Interviewer: The chemical problem at this site on bacterioferritin, an iron-storage protein, is that greasy side chains lie among charged ones on a largely helical surface. A binder has to accommodate both.

The target sequence is: MQGEAKVLQELNRILTRKLTAINQYFLHARMYKNWGFDVLNSTIYKASIEEMKHADVIIERLLFLGGIPNLQDLGKLYIGEDPREMLELDHKVQNADVEAIREAIQHCEQHRDYVTRDQLSTLLDQQEEHLDWLETQLDLINQLGISTYLQTKLHKES

The starting minibinder, 84 residues long, is: MSEENRLRIEALRAQVRFAAYAAYAKALKGSSEEDHEKLRKEAKEKLKKVDDRFEGLLDEDLDDEEVDKVEEFAQELIEELKKQ

Here is the predicted structure of the unmutated complex.
Amino acid sequence: MQGEAKVLQELNRILTRKLTAINQYFLHARMYKNWGFDVLNSTIYKASIEEMKHADVIIERLLFLGGIPNLQDLGKLYIGEDPREMLELDHKVQNADVEAIREAIQHCEQHRDYVTRDQLSTLLDQQEEHLDWLETQLDLINQLGISTYLQTKLHKES
Amino acid sequence: MSEENRLRIEALRAQVRFAAYAAYAKALKGSSEEDHEKLRKEAKEKLKKVDDRFEGLLDEDLDDEEVDKVEEFAQELIEELKKQ
């Protein structure tokens, strides 16, 4: 099937963002693990994997629509030096990605690609959940202070 | 198997799948339209084999050393796919 050019362009734009977020979240997760913040490691590592699943959905849809996925371009990685900065940078990336998906949904509707719109809506729900989680963490840091916040993020018994 | 090791295996599956998609996209760029259906079927088969392999691993009770070996295998497979 041949998809609309603008829809293919938006799918590839989102794909580049997802591939960028995968790498950023993975690096942050490894840093949390190295510092012993196992709760943050587990949560952010899982978020990286969810971004991988999102990218897979987008790649499959691109190929179905006769597009060629751009798997070689990455955006800028925003790697923080401490947990507060890392959460702030992840929030920046996630917020921009939510806006990019919203724009892509608008184009899908304009071009009557409702299947792509529905797939992106599912991804949007999951991204909004992670964005809310990030905002909650930043709010907790502001309320508790960074030291008290991080104490809650150390390894728990398995 | 620990949750961390499950996440490691899921991440490796995704990385191998990405390498397979990259090889497929490269093959499409170098092919005529008459070969596209053949290439699509080959890519679908390859992705299924990757999924079957990793689903089998997720069903096992692997320790850290065994997951390290899965990682080495996955990296070799990724490099093989990049050469296509």

How do they meet?

Designer: All structures and outcomes here are computed, not measured, so real binding may differ. The binder's first helix lies along the site. Its Leu7 and Ala11 cover the target's Tyr45 and Ile49, its Phe18 sits in a hydrophobic patch around target Met52 and Ile59, and its Arg17 and Tyr21 engage target Asp56.

Interviewer: Is binding better after Ala11Arg in the binder, or not?

Designer: Better, the prediction says. Alanine rests against the target's Tyr45, Ile49 and Met52. Arginine gives up Ile49 but reaches target Phe26, so its long stem may be supplying useful packing. Binder Glu4 loses its packing with target Tyr45, and binder Glu10 its salt bridge to target Lys53, yet this design becomes the current lead.

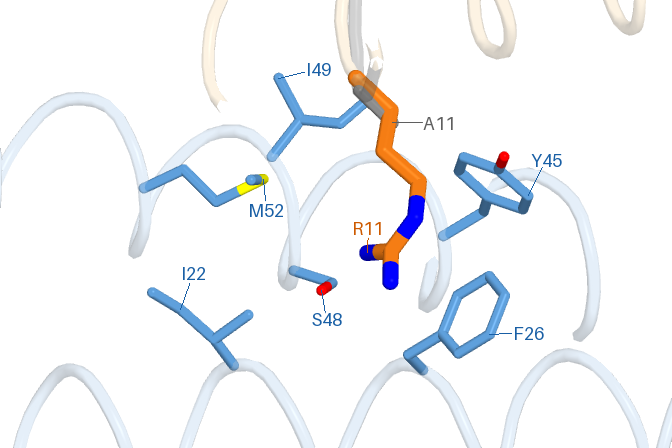
Ala11Arg, with the old side chain gray, the new one orange, and target residues including Phe26, Tyr45 and Met52 blue. Throughout, dashed lines are the polar contacts of just the one model drawn; the description keeps to bonds found in a majority of the models.

Interviewer: So if I introduce Phe18Gln, does binding go down?

Designer: Yes, predicted binding drops. The ring sits against the target's Ile22, Met52, Ala55, Asp56 and Ile59, whereas glutamine only grazes that patch. Binder Tyr21 also loses its hydrogen bond to target Asp56, though binder Glu4 gains a salt bridge to target Arg30. A smaller, polar side chain probably fills this greasy space poorly, and Phe18 stays.

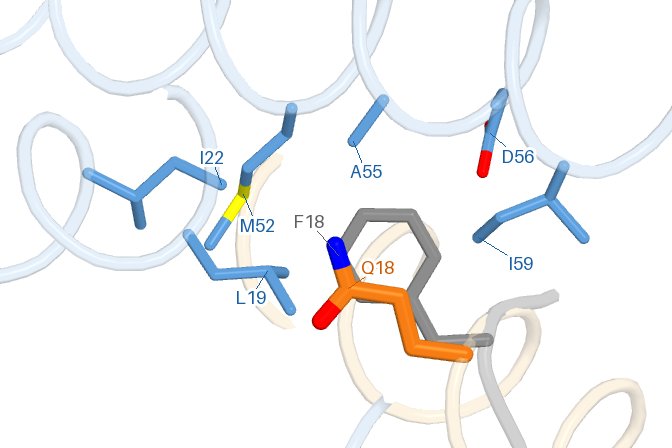
Phe18Gln among target Leu19, Ile22, Met52, Ala55, Asp56 and Ile59.

Interviewer: Does the Leu7His/Arg8Lys variant hold on to the target more tightly?

Designer: Seemingly not; its modelled grip loosens. Leucine lies against the target's Tyr45, Lys46 and Ile49. Histidine lets go of Lys46, which also loses its salt bridge with binder Glu3. Position 8 only brushes target Tyr45 either way. The more polar histidine is a plausible cause, but the changes come together, and neither is kept.

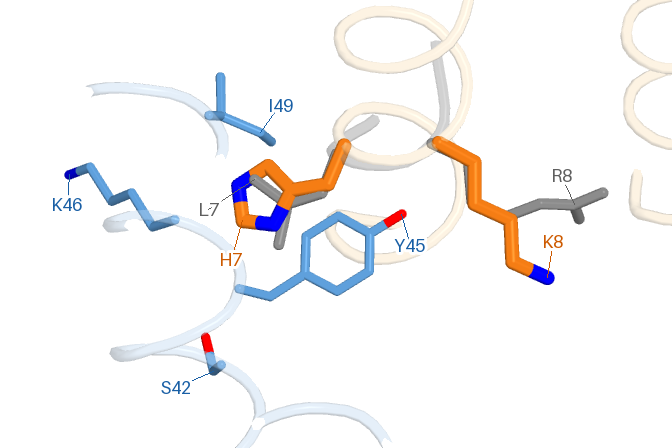
Leu7His/Arg8Lys beside target Ser42, Tyr45, Lys46 and Ile49.

Interviewer: What happens to affinity when Leu7Phe/Ala25Val is introduced into the binder?

Designer: Predicted affinity rises. Phenylalanine keeps leucine's partners and adds target Ser42, while valine, far along the same helix, meets target Pro69 just as alanine does. Salt bridges shuffle too: binder Glu4 trades target Lys33 for Arg30, binder Glu10 regains target Lys53, and binder Glu3 loses target Lys46. Extra hydrophobic surface at either changed position could explain the gain. Both changes join the current lead.

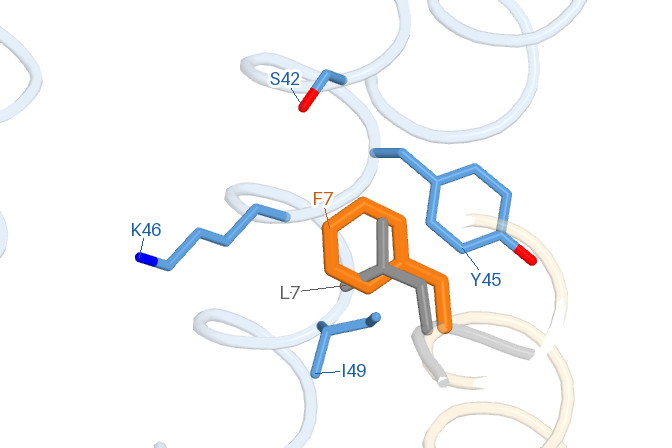
Leu7Phe with target Ser42, Tyr45, Lys46 and Ile49.

Interviewer: Does Ala14Tyr/Ala43Arg render the binder less effective at binding the target?

Designer: No, it is predicted to be more effective. Binder Ala14 reaches only target Met52, while tyrosine extends across Lys53 and Asp56 as well. On the binder's second helix, Ala43 has no lasting contact, but arginine forms a salt bridge with target Glu60 and leans on Leu63. Binder Phe18 picks up target Asp56, and binder Glu10 loses its bridge to Lys53. Both new side chains apparently reach surface that alanine cannot, so I can't apportion the credit. Both are carried forward.

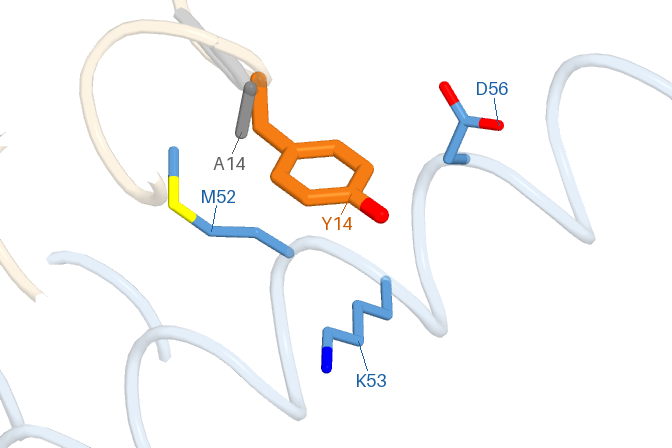
Ala14Tyr alongside target Met52, Lys53 and Asp56.

Interviewer: Is binding better after Glu10Pro, or not?

Designer: Not better; it is computed to be about the same. Either residue rests on target Ile49, and binder Glu3 gains packing and a salt bridge with target Lys156. Proline usually strains a helix, so this tolerance is no general lesson. The current lead keeps Glu10.

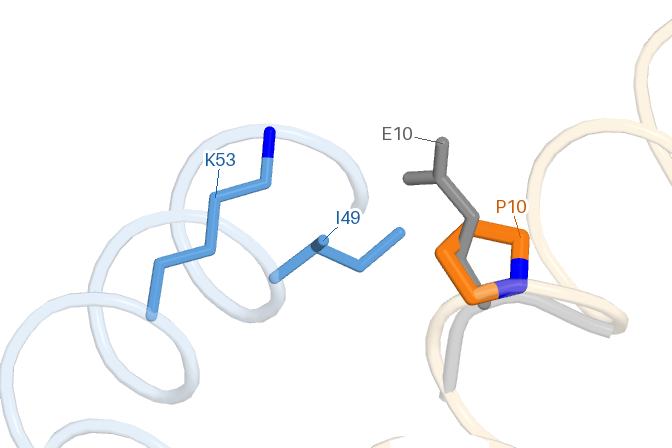
Glu10Pro near target Ile49 and Lys53.

Interviewer: If I introduce Ala22Gly, does binding go down?

Designer: No, it is expected to hold steady. Alanine and glycine both just skim Leu71 in a target loop, so the missing methyl probably contributes little. Binder Glu3 again pairs with target Lys156, without evident benefit. Ala22 stays.

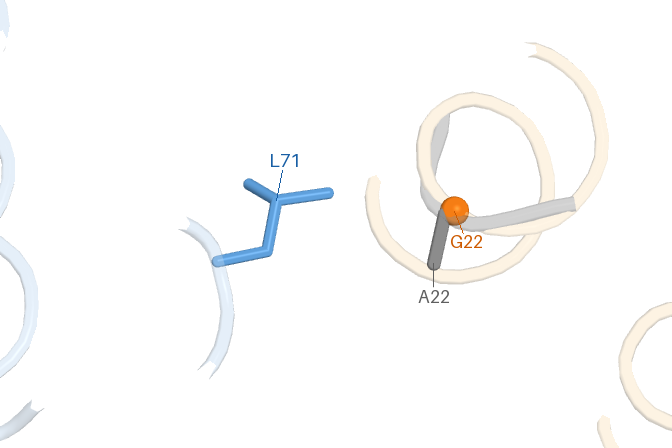
Ala22Gly next to target Leu71.

Interviewer: Does the Glu3Asp/Glu4Asp variant hold on more tightly?

Designer: Seemingly not; its predicted grip stays similar. Shortening residue 3, at the start of the binder's first helix, removes its hydrogen bond to target Ser42. Residue 4 goes from faint contact to salt bridges with the target's Arg30 and Lys33 and a hydrogen bond to Asn41. Meanwhile binder Arg17 loses its bridge to target Glu60. Gains and losses may cancel, and neither change is kept.

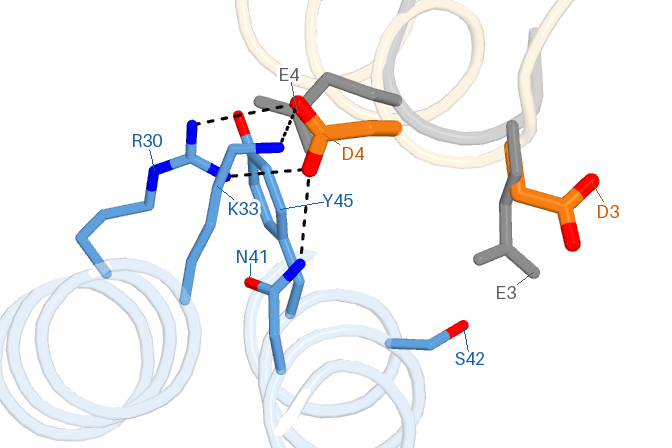
Glu3Asp/Glu4Asp with target Arg30, Lys33, Asn41, Ser42 and Tyr45.

Interviewer: What happens to affinity with Arg8Tyr/Arg11Tyr?

Designer: Computed affinity falls. Position 8 still only brushes target Tyr45. At position 11, tyrosine keeps the target's Phe26 and Met52 but loses Tyr45, which binder Glu4 now meets. A rigid ring may fit there less well than a flexible chain, or removing two positive charges may matter, but this design can't distinguish those explanations. Both arginines stay.

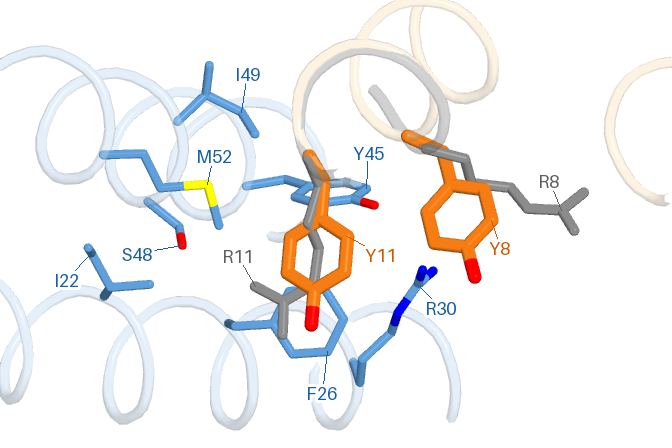
Arg8Tyr/Arg11Tyr amid target residues including Phe26, Tyr45 and Met52.

Interviewer: Does Glu4Trp/Phe18Leu render the binder less effective?

Designer: Yes, less effective in the prediction. Tryptophan turns faint contacts into packing against the target's Lys33, Asn41 and Tyr45. Leucine, however, retains only target Leu19, abandoning Ile22, Met52, Ala55, Asp56 and Ile59. The binder's Glu3 and Phe7 also lose target Ser42, and its Arg17 loses target Glu60. Together with the glutamine result, this suggests that position 18 needs bulk as well as greasiness, although tryptophan may share the blame. Neither change is kept.

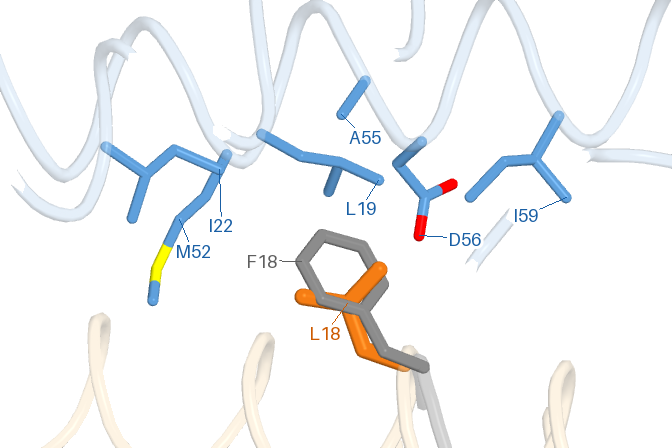
Phe18Leu among target Leu19, Ile22, Met52, Ala55, Asp56 and Ile59.

Interviewer: Is binding better after the reversal Phe7Leu, or not?

Designer: Not better; modelled binding is essentially unchanged. Leucine loses target Ser42 but still covers Tyr45, Lys46 and Ile49, and binder Glu3 regains its bridge to Lys46. The ring therefore seems dispensable here. That hints at a role for Val25 in the earlier gain, though the binder has changed since. The current lead retains Phe7.

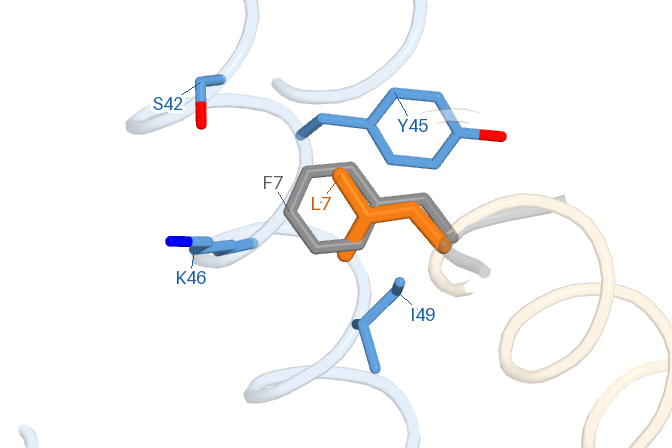
Phe7Leu beside target Ser42, Tyr45, Lys46 and Ile49.

Interviewer: And if I introduce Phe7Tyr, does binding go down?

Designer: No, predicted binding holds steady. Both rings lie against the target's Ser42, Tyr45, Lys46 and Ile49, and binder Glu4 gains contact with Tyr45. The added hydroxyl finds no hydrogen bond to the target, which may be why it adds nothing evident. Phe7 stays.

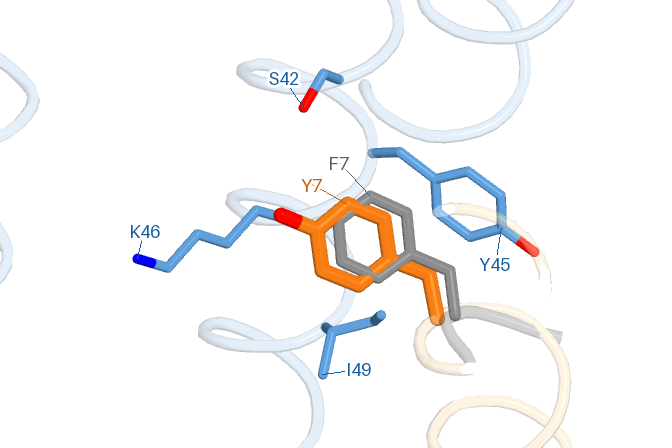
Phe7Tyr with target Ser42, Tyr45, Lys46 and Ile49.

Interviewer: Does a variant with Glu3Asp alone hold on more tightly?

Designer: Apparently not; its computed grip is much the same. The shorter acid loses the hydrogen bond to target Ser42 and finds no stable partner, while binder Glu4 gains a hydrogen bond to target Asn41 and packing against Tyr45. Contacts at this end look interchangeable. Glu3 remains.

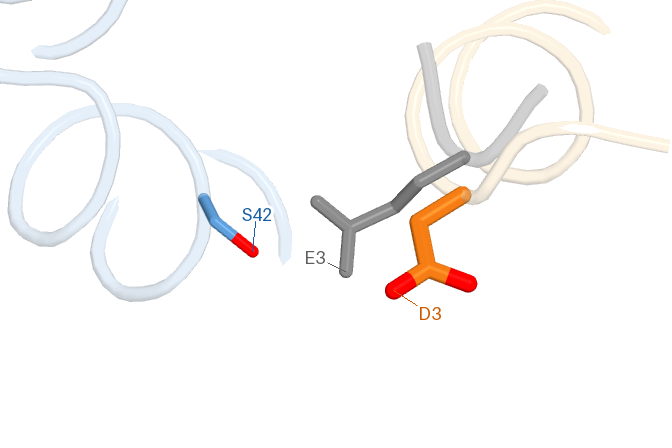
Glu3Asp near target Ser42.

Interviewer: What happens to affinity when Arg11Ala restores the original residue?

Designer: Expected affinity holds steady. Alanine keeps target Met52 and loses Phe26 and Tyr45, while binder Glu4 again picks up target Asn41 and Tyr45. Arginine helps the starting design, and the contacts don't fully explain why it now seems optional. Perhaps the broader interface depends on it less. The current lead keeps Arg11.

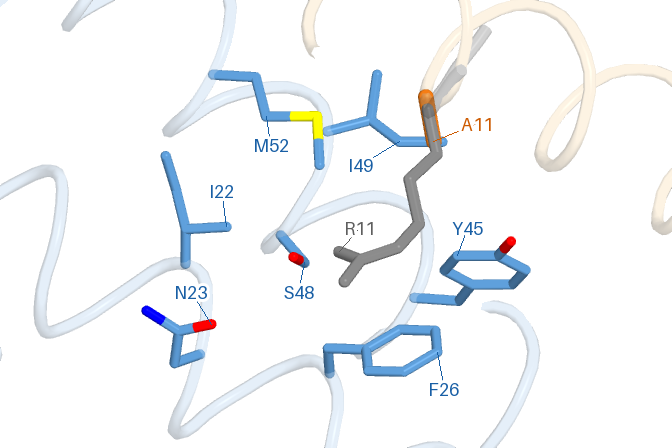
Arg11Ala amid target residues including Phe26, Tyr45, Ile49 and Met52.

Interviewer: Does Gln15Glu render the binder less effective?

Designer: No; it is predicted to be about equally effective. Amide and acid alike only graze target Met52, so the new charge probably lies at the margin of the interface. Binder Glu10 regains its bridge to target Lys53 with no clear benefit. Gln15 stays.

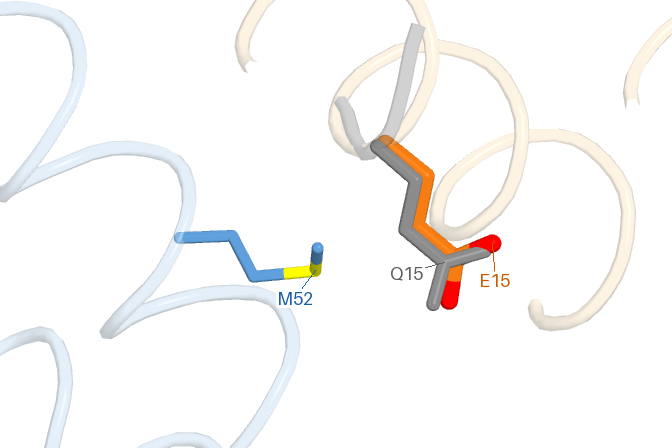
Gln15Glu next to target Met52.

Interviewer: Is binding better after Tyr14Trp/Tyr24Arg, or not?

Designer: It is not; the prediction is worse. Tryptophan keeps the target's Met52 and Asp56 but leaves Lys53 for Leu19, Ile22 and Ala55, the patch that binder Phe18 occupies. Phe18 in turn loses Ile22, Met52 and Ala55 and meets target Leu71. At position 24, either side chain rests on target Leu63. I infer that the two rings compete for one space, though the arginine could also contribute. Neither change is kept.

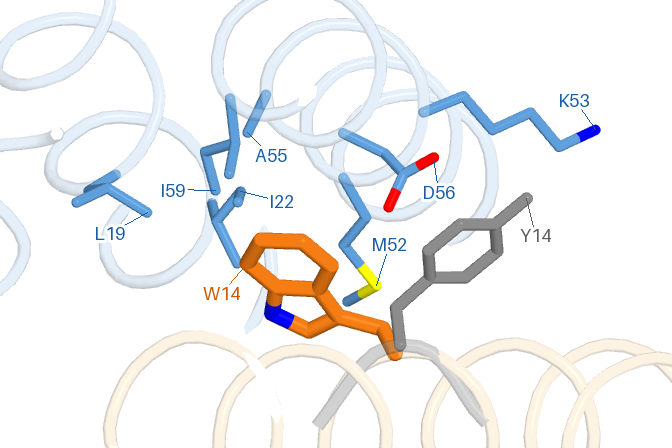
Tyr14Trp among target residues including Leu19, Ile22, Met52, Lys53 and Asp56.

Interviewer: Which design is best overall?

Designer: The one carrying Leu7Phe/Ala11Arg/Ala14Tyr/Ala25Val/Ala43Arg. It is predicted to bind far better than the starting design, and its interface is modelled with confidence.

Its sequence is: MSEENRFRIERLRYQVRFAAYAAYVKALKGSSEEDHEKLRKERKEKLKKVDDRFEGLLDEDLDDEEVDKVEEFAQELIEELKKQ

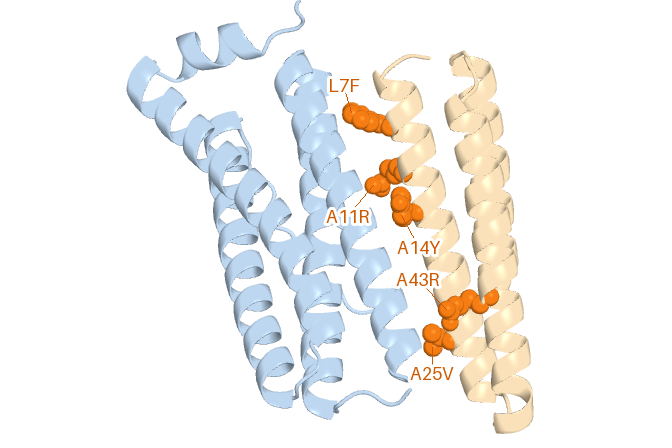
The whole final complex, with the target pale blue, the binder pale orange, and side chains that differ from the start as orange spheres.

Interviewer: So what does this target want from a binder?

Designer: The predictions favor a helix with phenylalanine at position 18, filling the patch around the target's Leu19, Ile22, Met52, Ala55 and Ile59. They also favor the pairing of binder Tyr14, over target Met52, Lys53 and Asp56, with binder Arg43, reaching target Glu60 and Leu63. The binder's Arg17 and Tyr21 offer salt bridges and hydrogen bonds to the target's acidic Asp56 and Glu60, though neither is varied here.

Over target Tyr45 and Ile49, binder position 7 accepts leucine, phenylalanine or tyrosine. Arginine at binder position 11 reaches target Phe26, with a benefit that depends on context, and a small hydrophobic residue at binder position 25 covers target Pro69. The changes at binder positions 3, 10, 15 and 22 make little difference.

Above all, the predictions argue against a smaller or polar side chain at binder position 18. Less certainly, because each comes with a second change, they disfavor histidine at 7, tyrosine at 11, and a tryptophan at 14 that intrudes on the space Phe18 fills.